A binder for this site has to cover exposed nonpolar side chains while also accommodating the charges and backbone groups around them. The target is a bacterial peptidase A2 domain-containing protein, and its surface here mixes isoleucine, phenylalanine and proline with several carboxylates and an arginine. Covering nonpolar atoms is generally favorable, but stripping water from a charged group is costly unless it finds a new partner.

Target sequence: MAIDLRVVHGLPIVCIDVIFSGRQLHLENVLLDTGSAGTILDADKVAEIGVRPEGTDRTAIIHGVGGTEIVFTKWFDAVVLGDWTVSECKIEIGAMDYGIEIDGILGFDFIRTAGLIIDSNKMQVYATH

Starting design, an 88-residue minibinder: PPKRNSGLSPELEEKIIKAFEEKLRRKKIYGSELLSIELDFIQGEFSVVIVEYRAIYEGERRIAAVPVIVLPEKKIFRVLLAELFKEN

All structures and effects on binding described here come from computation, and none has been measured.

In the starting model, the binder's strands lie against the nonpolar surface, while its helical residues Lys23, Arg26 and Lys27 supply salt bridges to target Asp44 and Asp97. Each candidate is made from, and compared with, the baseline, meaning the best design so far.

## Candidate 1: positions 80 and 83

Together, p.Leu80Asp and p.Glu83Lys are predicted to weaken binding. Binder Leu80 rests against target Ala43, Pro53 and Phe72, whereas binder Glu83 has no consistent partner. The candidate cannot be placed reliably on the target, so its contacts are unknown. A carboxylate in a nonpolar patch is a plausible cost, though the two substitutions cannot be separated.

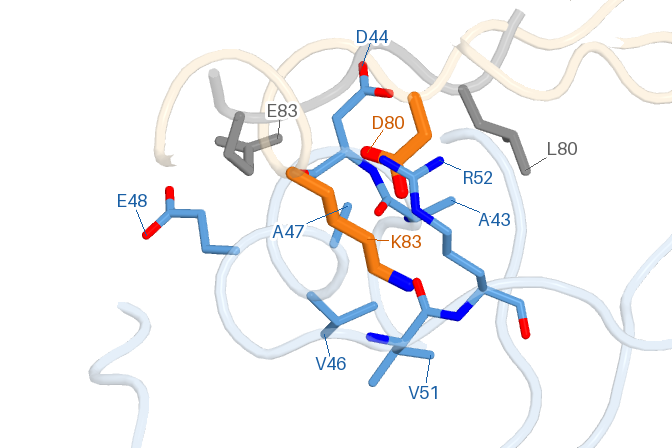
The p.Leu80Asp and p.Glu83Lys variant is laid onto the earlier design's pose near target Ala43, Asp44 and Arg52, with old side chains gray, new ones orange and target residues blue. Here and below, any dashes link polar atoms that lie close in one sampled model; the description keeps to bonds found in a majority of the models.

## Candidate 2: positions 41 and 46

The pair p.Phe41Asn and p.Phe46Ser scores below the baseline. Binder Phe41 covers the target loop at Pro53, Glu54 and Gly55, and binder Phe46 meets target Thr59. No dependable binding geometry emerges, but trading both rings for small polar groups probably removes useful packing. The starting design remains the baseline.

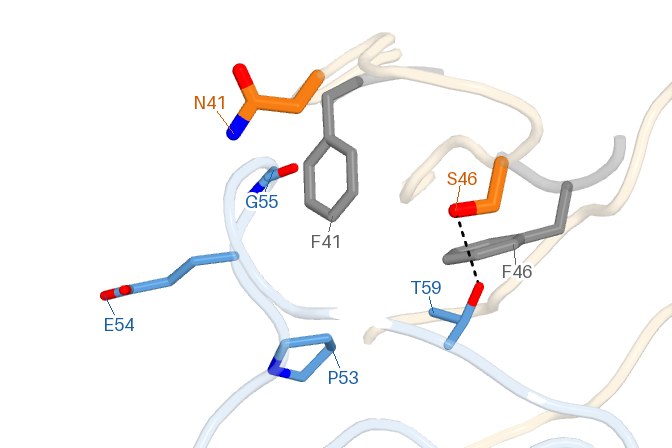
The substitutions p.Phe41Asn and p.Phe46Ser appear with target Pro53, Glu54, Gly55 and Thr59.

## Candidate 3: positions 1 and 6

With p.Pro1Asn and p.Ser6Thr, predicted affinity increases. Both positions lie in a binder loop, and neither holds a contact with the target before or after. Binder Leu80 gains packing against target Ala95, but the contacts offer no direct explanation. Both substitutions enter the baseline.

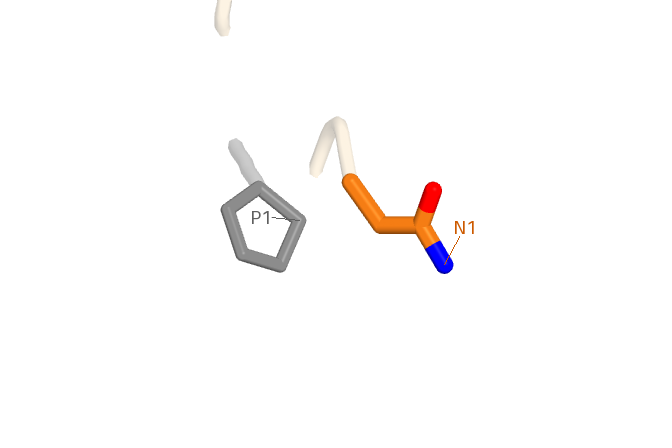
The substitution p.Pro1Asn is shown, with no target residue near enough to draw.

## Candidate 4: position 67

On its own, p.Pro67Tyr is favored by the calculation. The proline, in the binder's fourth strand, touches target Pro53, while tyrosine reaches both Pro53 and Arg52. The longer reach may explain the gain, and tyrosine also generally suits a strand better. The improvement comes even though binder Arg78 loses its packing with target Ala95, and binder Leu80 with target Pro53. Tyr67 is carried forward.

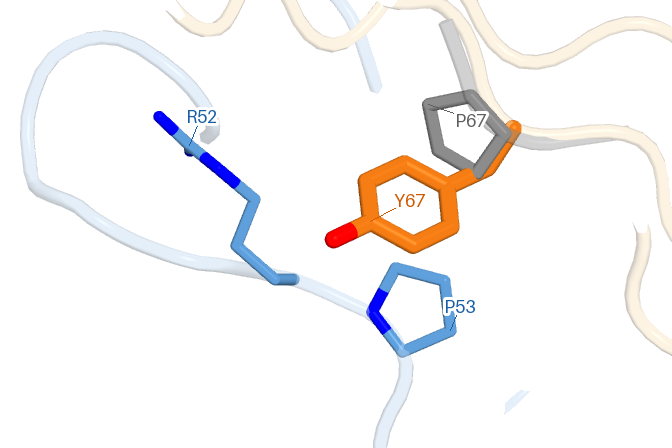
The substitution p.Pro67Tyr is shown beside target Arg52 and Pro53.

## Candidate 5: positions 76 and 84

Combining p.Ile76Ser with p.Leu84Tyr leaves predicted affinity about the same. In the binder's fifth strand, Ile76 lies against target Ile70 and Leu84 against target Arg52, and their replacements only graze those partners. Binder Leu81 also loses packing with target Asp44. These contacts appear to contribute little here, unless opposing effects cancel. Neither substitution is kept.

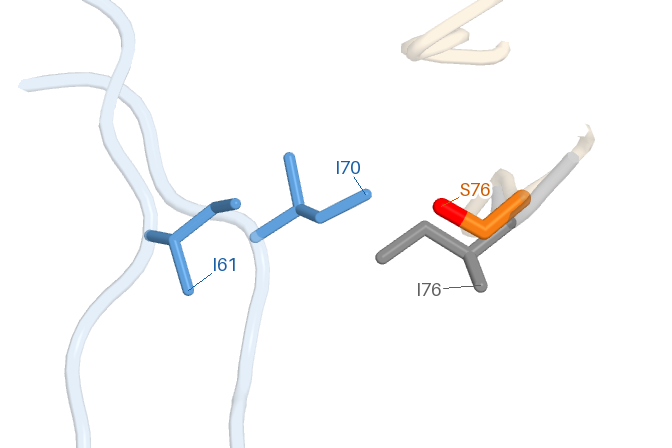
The substitution p.Ile76Ser appears with target Ile61 and Ile70.

## Candidate 6: positions 23 and 82

The candidate with p.Lys23Arg and p.Ala82Asp scores far below the baseline. Binder Lys23 lightly contacts target Asp44, Ala95 and Asp97, and binder Ala82, in the fifth strand, brushes target Asp44, Ala47 and Arg52. The new complex is too uncertain to read. Since arginine preserves the positive charge, repulsion between the added aspartate and target Asp44 is a reasonable but untested explanation.

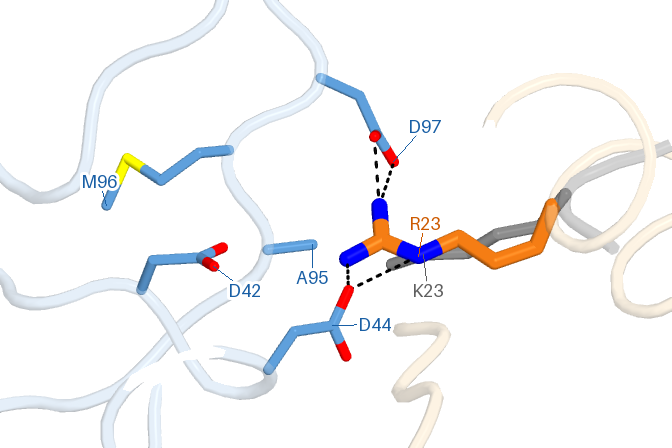
The substitution p.Lys23Arg is shown near target Asp44, Ala95 and Asp97.

## Candidate 7: positions 46 and 67

The substitutions p.Phe46Ile and p.Tyr67Glu score about level with the baseline. Isoleucine, in the binder's third strand, keeps the ring's contacts with target Thr59, Ala60, Ile61 and Ile70. Glutamate still touches target Pro53 and forms a salt bridge with Arg52, suggesting that charge pairing can stand in for aromatic packing. Among other shifts, binder Gln43 gains a hydrogen bond to target Thr59, and binder Arg26 loses its salt bridge. The baseline keeps Phe46 and Tyr67.

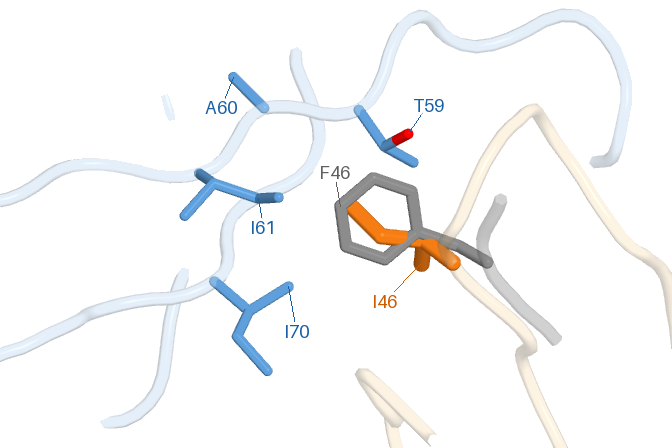
The substitution p.Phe46Ile appears among target Thr59, Ala60, Ile61 and Ile70.

## Candidate 8: positions 26 and 80

Introducing p.Arg26Thr and p.Leu80Asn is expected to hurt binding. The short, neutral threonine gives up the salt bridge to target Asp97. Binder Leu80 contacts target Ala43, Phe72, Gly94 and Ala95, of which asparagine retains only Ala43. Either loss could account for the decline.

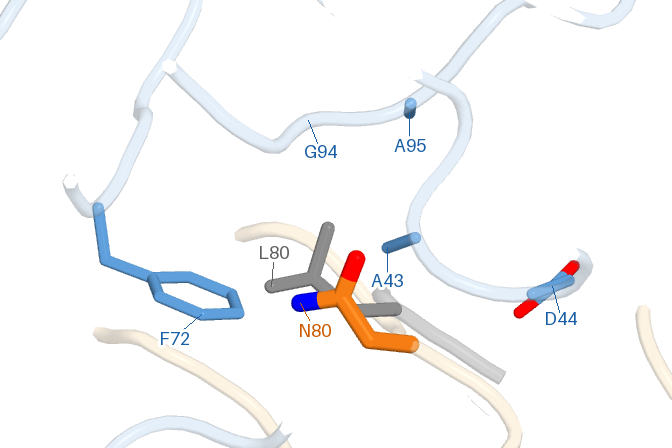
The substitution p.Leu80Asn is shown with target Ala43, Phe72, Gly94 and Ala95.

## Candidate 9: positions 41 and 43

Predicted affinity decreases with p.Phe41Val and p.Gln43His, both in the binder's second strand. Valine touches target Gly55 but misses Pro53 and Glu54. Histidine hydrogen-bonds to the target backbone at Gly55, where glutamine uses Asp57. Binder Phe46 also draws away from target Ala60 and Ile61. Reduced packing may outweigh the gains elsewhere, which include a salt bridge from binder Glu83 to target Arg52.

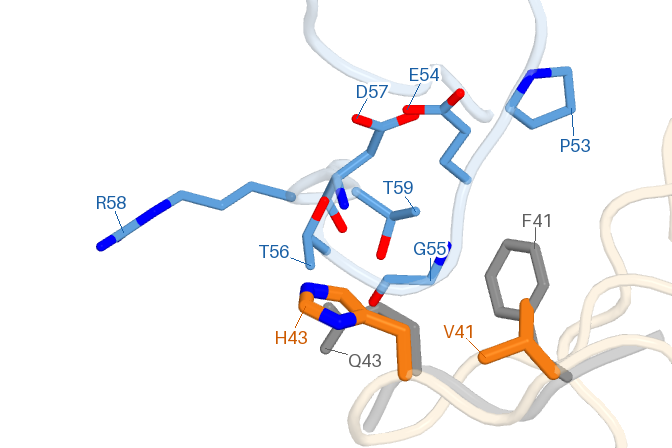
The substitutions p.Gln43His and p.Phe41Val appear along target Pro53 through Thr59.

## Candidate 10: positions 20 and 34

The pair p.Phe20Ser and p.Leu34Phe is predicted to strengthen binding greatly. Neither position, in the binder's first helix and second strand respectively, has a lasting target contact in either form. Elsewhere, binder Gln43 gains a hydrogen bond to target Thr59, and binder Val48 and Glu83 settle against target Pro53 and Arg52, respectively. Some contacts disappear, including the salt bridge from binder Arg78 to target Glu69.

Repacking within the binder might adjust how its strands meet the target, but the contacts do not explain so large a gain or show which substitution is responsible. Both join the baseline.

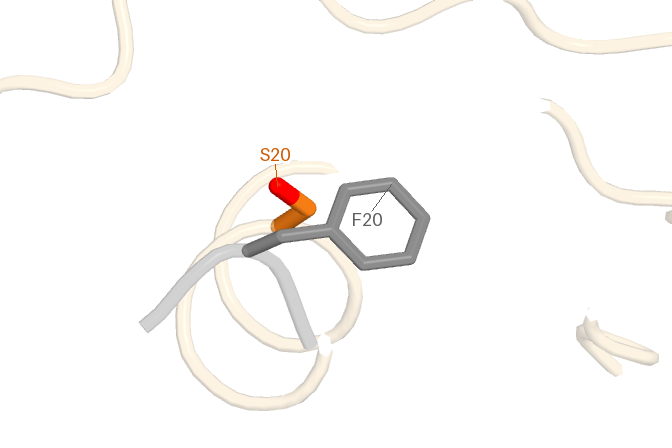
The substitution p.Phe20Ser is shown, with the target too distant to draw.

## Candidate 11: position 41

The single substitution p.Phe41Ser is disfavored by the calculation. Where the ring spans target Pro53, Glu54 and Gly55, serine only skims the latter two, and binder Gln43 loses its hydrogen bond to target Thr59. With no accompanying substitution, the cost belongs to position 41. A broad, flat ring probably suits this loop because proline offers a nonpolar face and glycine leaves the backbone accessible.

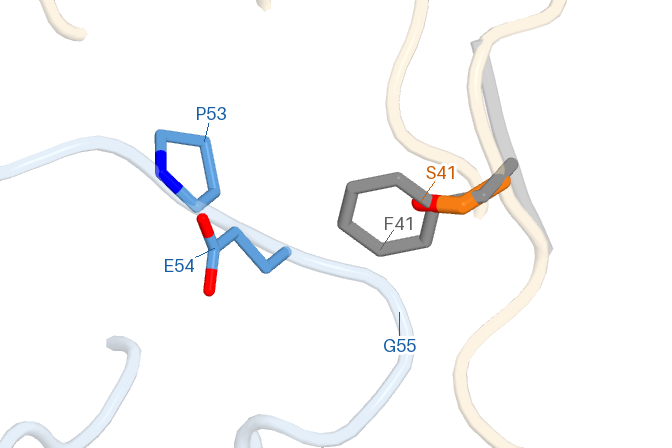
The substitution p.Phe41Ser appears beside target Pro53, Glu54 and Gly55.

## Candidate 12: position 53

Predicted binding is essentially unchanged by p.Tyr53Phe. This residue in the binder's third strand makes no persistent target contact with or without its hydroxyl group, which fits the neutral result. The baseline retains tyrosine.

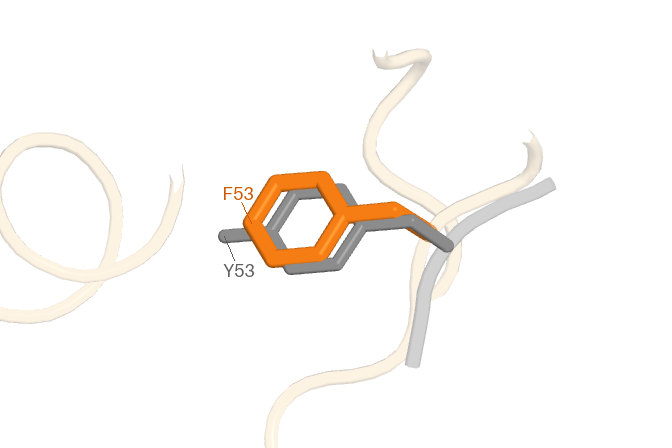
The substitution p.Tyr53Phe is shown, with no target residue within drawing range.

## Candidate 13: position 41

Made alone, p.Phe41Val scores below the baseline. Valine keeps target Gly55 but loses Pro53 and Glu54, and a restored salt bridge between binder Arg78 and target Glu69 does not make up the difference. Read alongside serine, this suggests that nonpolar character is insufficient here and that the ring's size and shape matter.

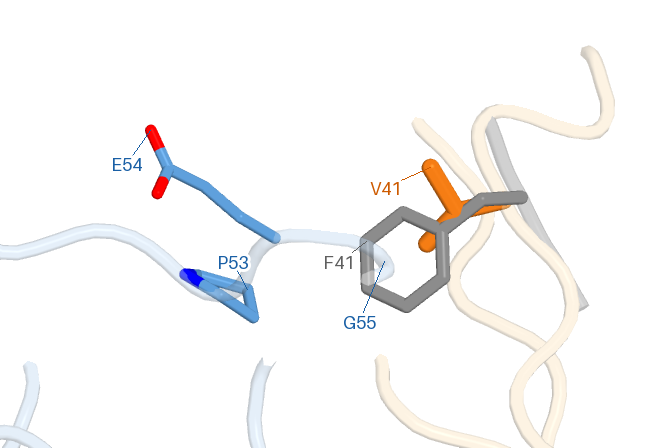
The substitution p.Phe41Val is shown against target Pro53, Glu54 and Gly55.

## Candidate 14: positions 41 and 80

With p.Phe41Thr and p.Leu80Tyr, predicted affinity decreases sharply. Threonine touches target Gly55 and hydrogen-bonds to its backbone, but gives up Pro53 and Glu54. Tyrosine keeps leucine's packing with target Ala43, Phe72 and Gly94 and bonds to the Ile70 backbone, while the main-chain hydrogen bond to target Asp44 disappears. Binder Lys23 and Lys27 also lose packing against that aspartate. New hydrogen bonds apparently cannot offset the missing ring and, perhaps, the extra bulk at position 80.

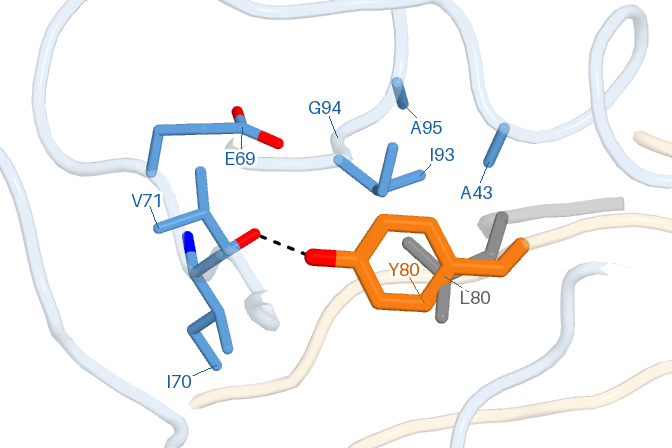
The substitution p.Leu80Tyr appears with target Ala43, Ile70 and Gly94.

## Candidate 15: positions 81 and 83

The calculation strongly disfavors p.Leu81Arg with p.Glu83Arg. In the binder's fifth strand, Leu81 nestles among target Ala43, Asp44, Ala47 and Arg52, while Glu83 forms a salt bridge with that arginine. The new Arg81 brings a positive charge close to target Arg52, and Arg83 finds no regular partner. Binder Tyr67 also loses contact with target Arg52 and Pro53. Replacing attraction with repulsion is a likely cause.

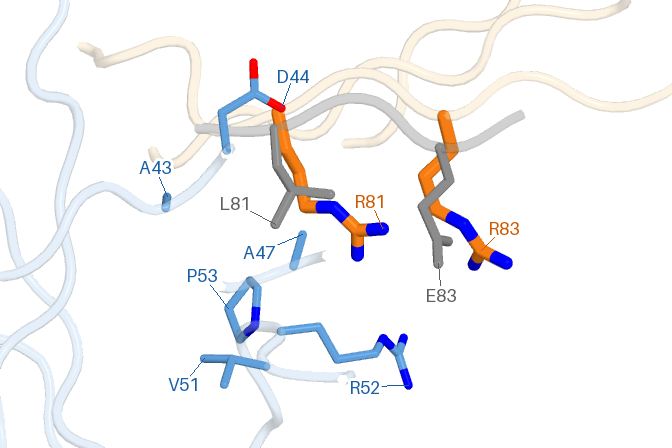
The substitutions p.Leu81Arg and p.Glu83Arg are shown near target Asp44, Ala47, Arg52 and Pro53.

## Candidate 16: positions 26 and 81

Together, p.Arg26Glu and p.Leu81His are expected to hurt binding. Reversing the charge at binder position 26 removes the salt bridge to target Asp97. Histidine keeps leucine's contacts with target Asp44 and Ala47 but loses Ala43 and Arg52, and the backbone of binder Ala82 no longer bonds to target Asp44. Lost charge pairing and poorer packing may both contribute.

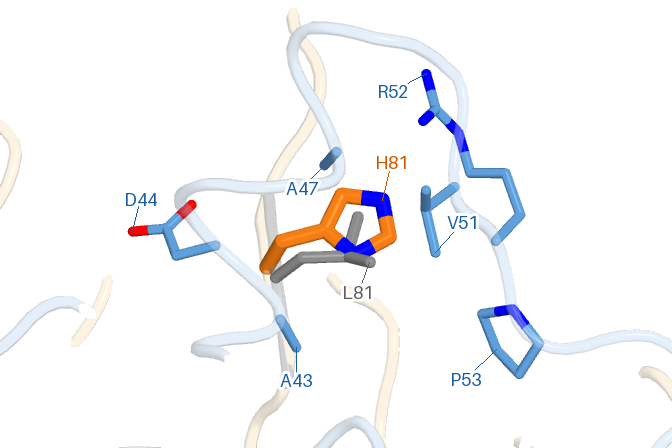
The substitution p.Leu81His appears among target Ala43, Asp44, Ala47 and Arg52.

## Candidate 17: positions 81 and 83

The combination of p.Leu81Trp and p.Glu83Ile is predicted to weaken binding greatly. Tryptophan touches the same target residues as leucine, while isoleucine loses glutamate's packing and salt bridge with target Arg52. Binder Lys23 and Lys27 lose packing with target Asp44, and binder Tyr67 with target Pro53. The missing carboxylate may be costly, and the large indole may displace its neighbors.

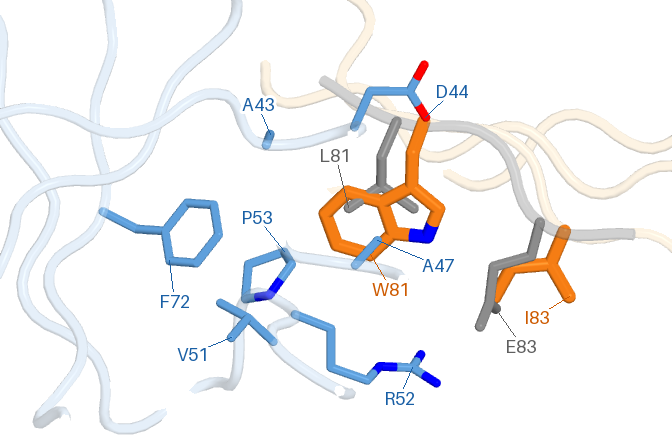
The substitutions p.Leu81Trp and p.Glu83Ile are shown with target Ala43, Asp44, Ala47 and Arg52.

## The resulting design

Candidate 10 is the best design overall and scores far above the start, with a confidently modelled interface. It carries p.Pro1Asn, p.Ser6Thr, p.Phe20Ser, p.Leu34Phe and p.Pro67Tyr.

Final sequence: NPKRNTGLSPELEEKIIKASEEKLRRKKIYGSEFLSIELDFIQGEFSVVIVEYRAIYEGERRIAAVYVIVLPEKKIFRVLLAELFKEN

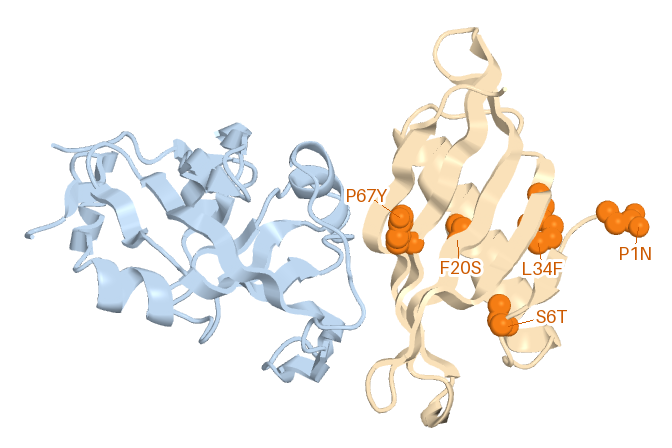
The whole final complex is shown with the target pale blue, the binder pale orange and the side chains that differ from the start as orange spheres.

The predictions most clearly favor a broad aromatic side chain at binder position 41, covering target Pro53 through Gly55. At binder position 67 they favor a residue that reaches target Arg52 as well as Pro53: tyrosine outscores proline, and glutamate may serve too. Binder position 46 appears to accept either phenylalanine or isoleucine against target Ile61 and Ile70. Positions away from the interface also deserve attention, since the largest predicted gain arises there.

Paired substitutions give less certain support for medium-sized nonpolar residues at binder positions 80 and 81, where leucines cover the surface around target Ala43. Around them, the favored model matches charges, with binder Lys23 and Lys27 facing target Asp44, binder Arg26 facing target Asp97, and binder Glu83 facing target Arg52. The calculations argue against small side chains at binder position 41 and, more tentatively, against polar or oversized ones at 80 and 81, negative charge near target Asp44 or Asp97, and positive charge beside target Arg52.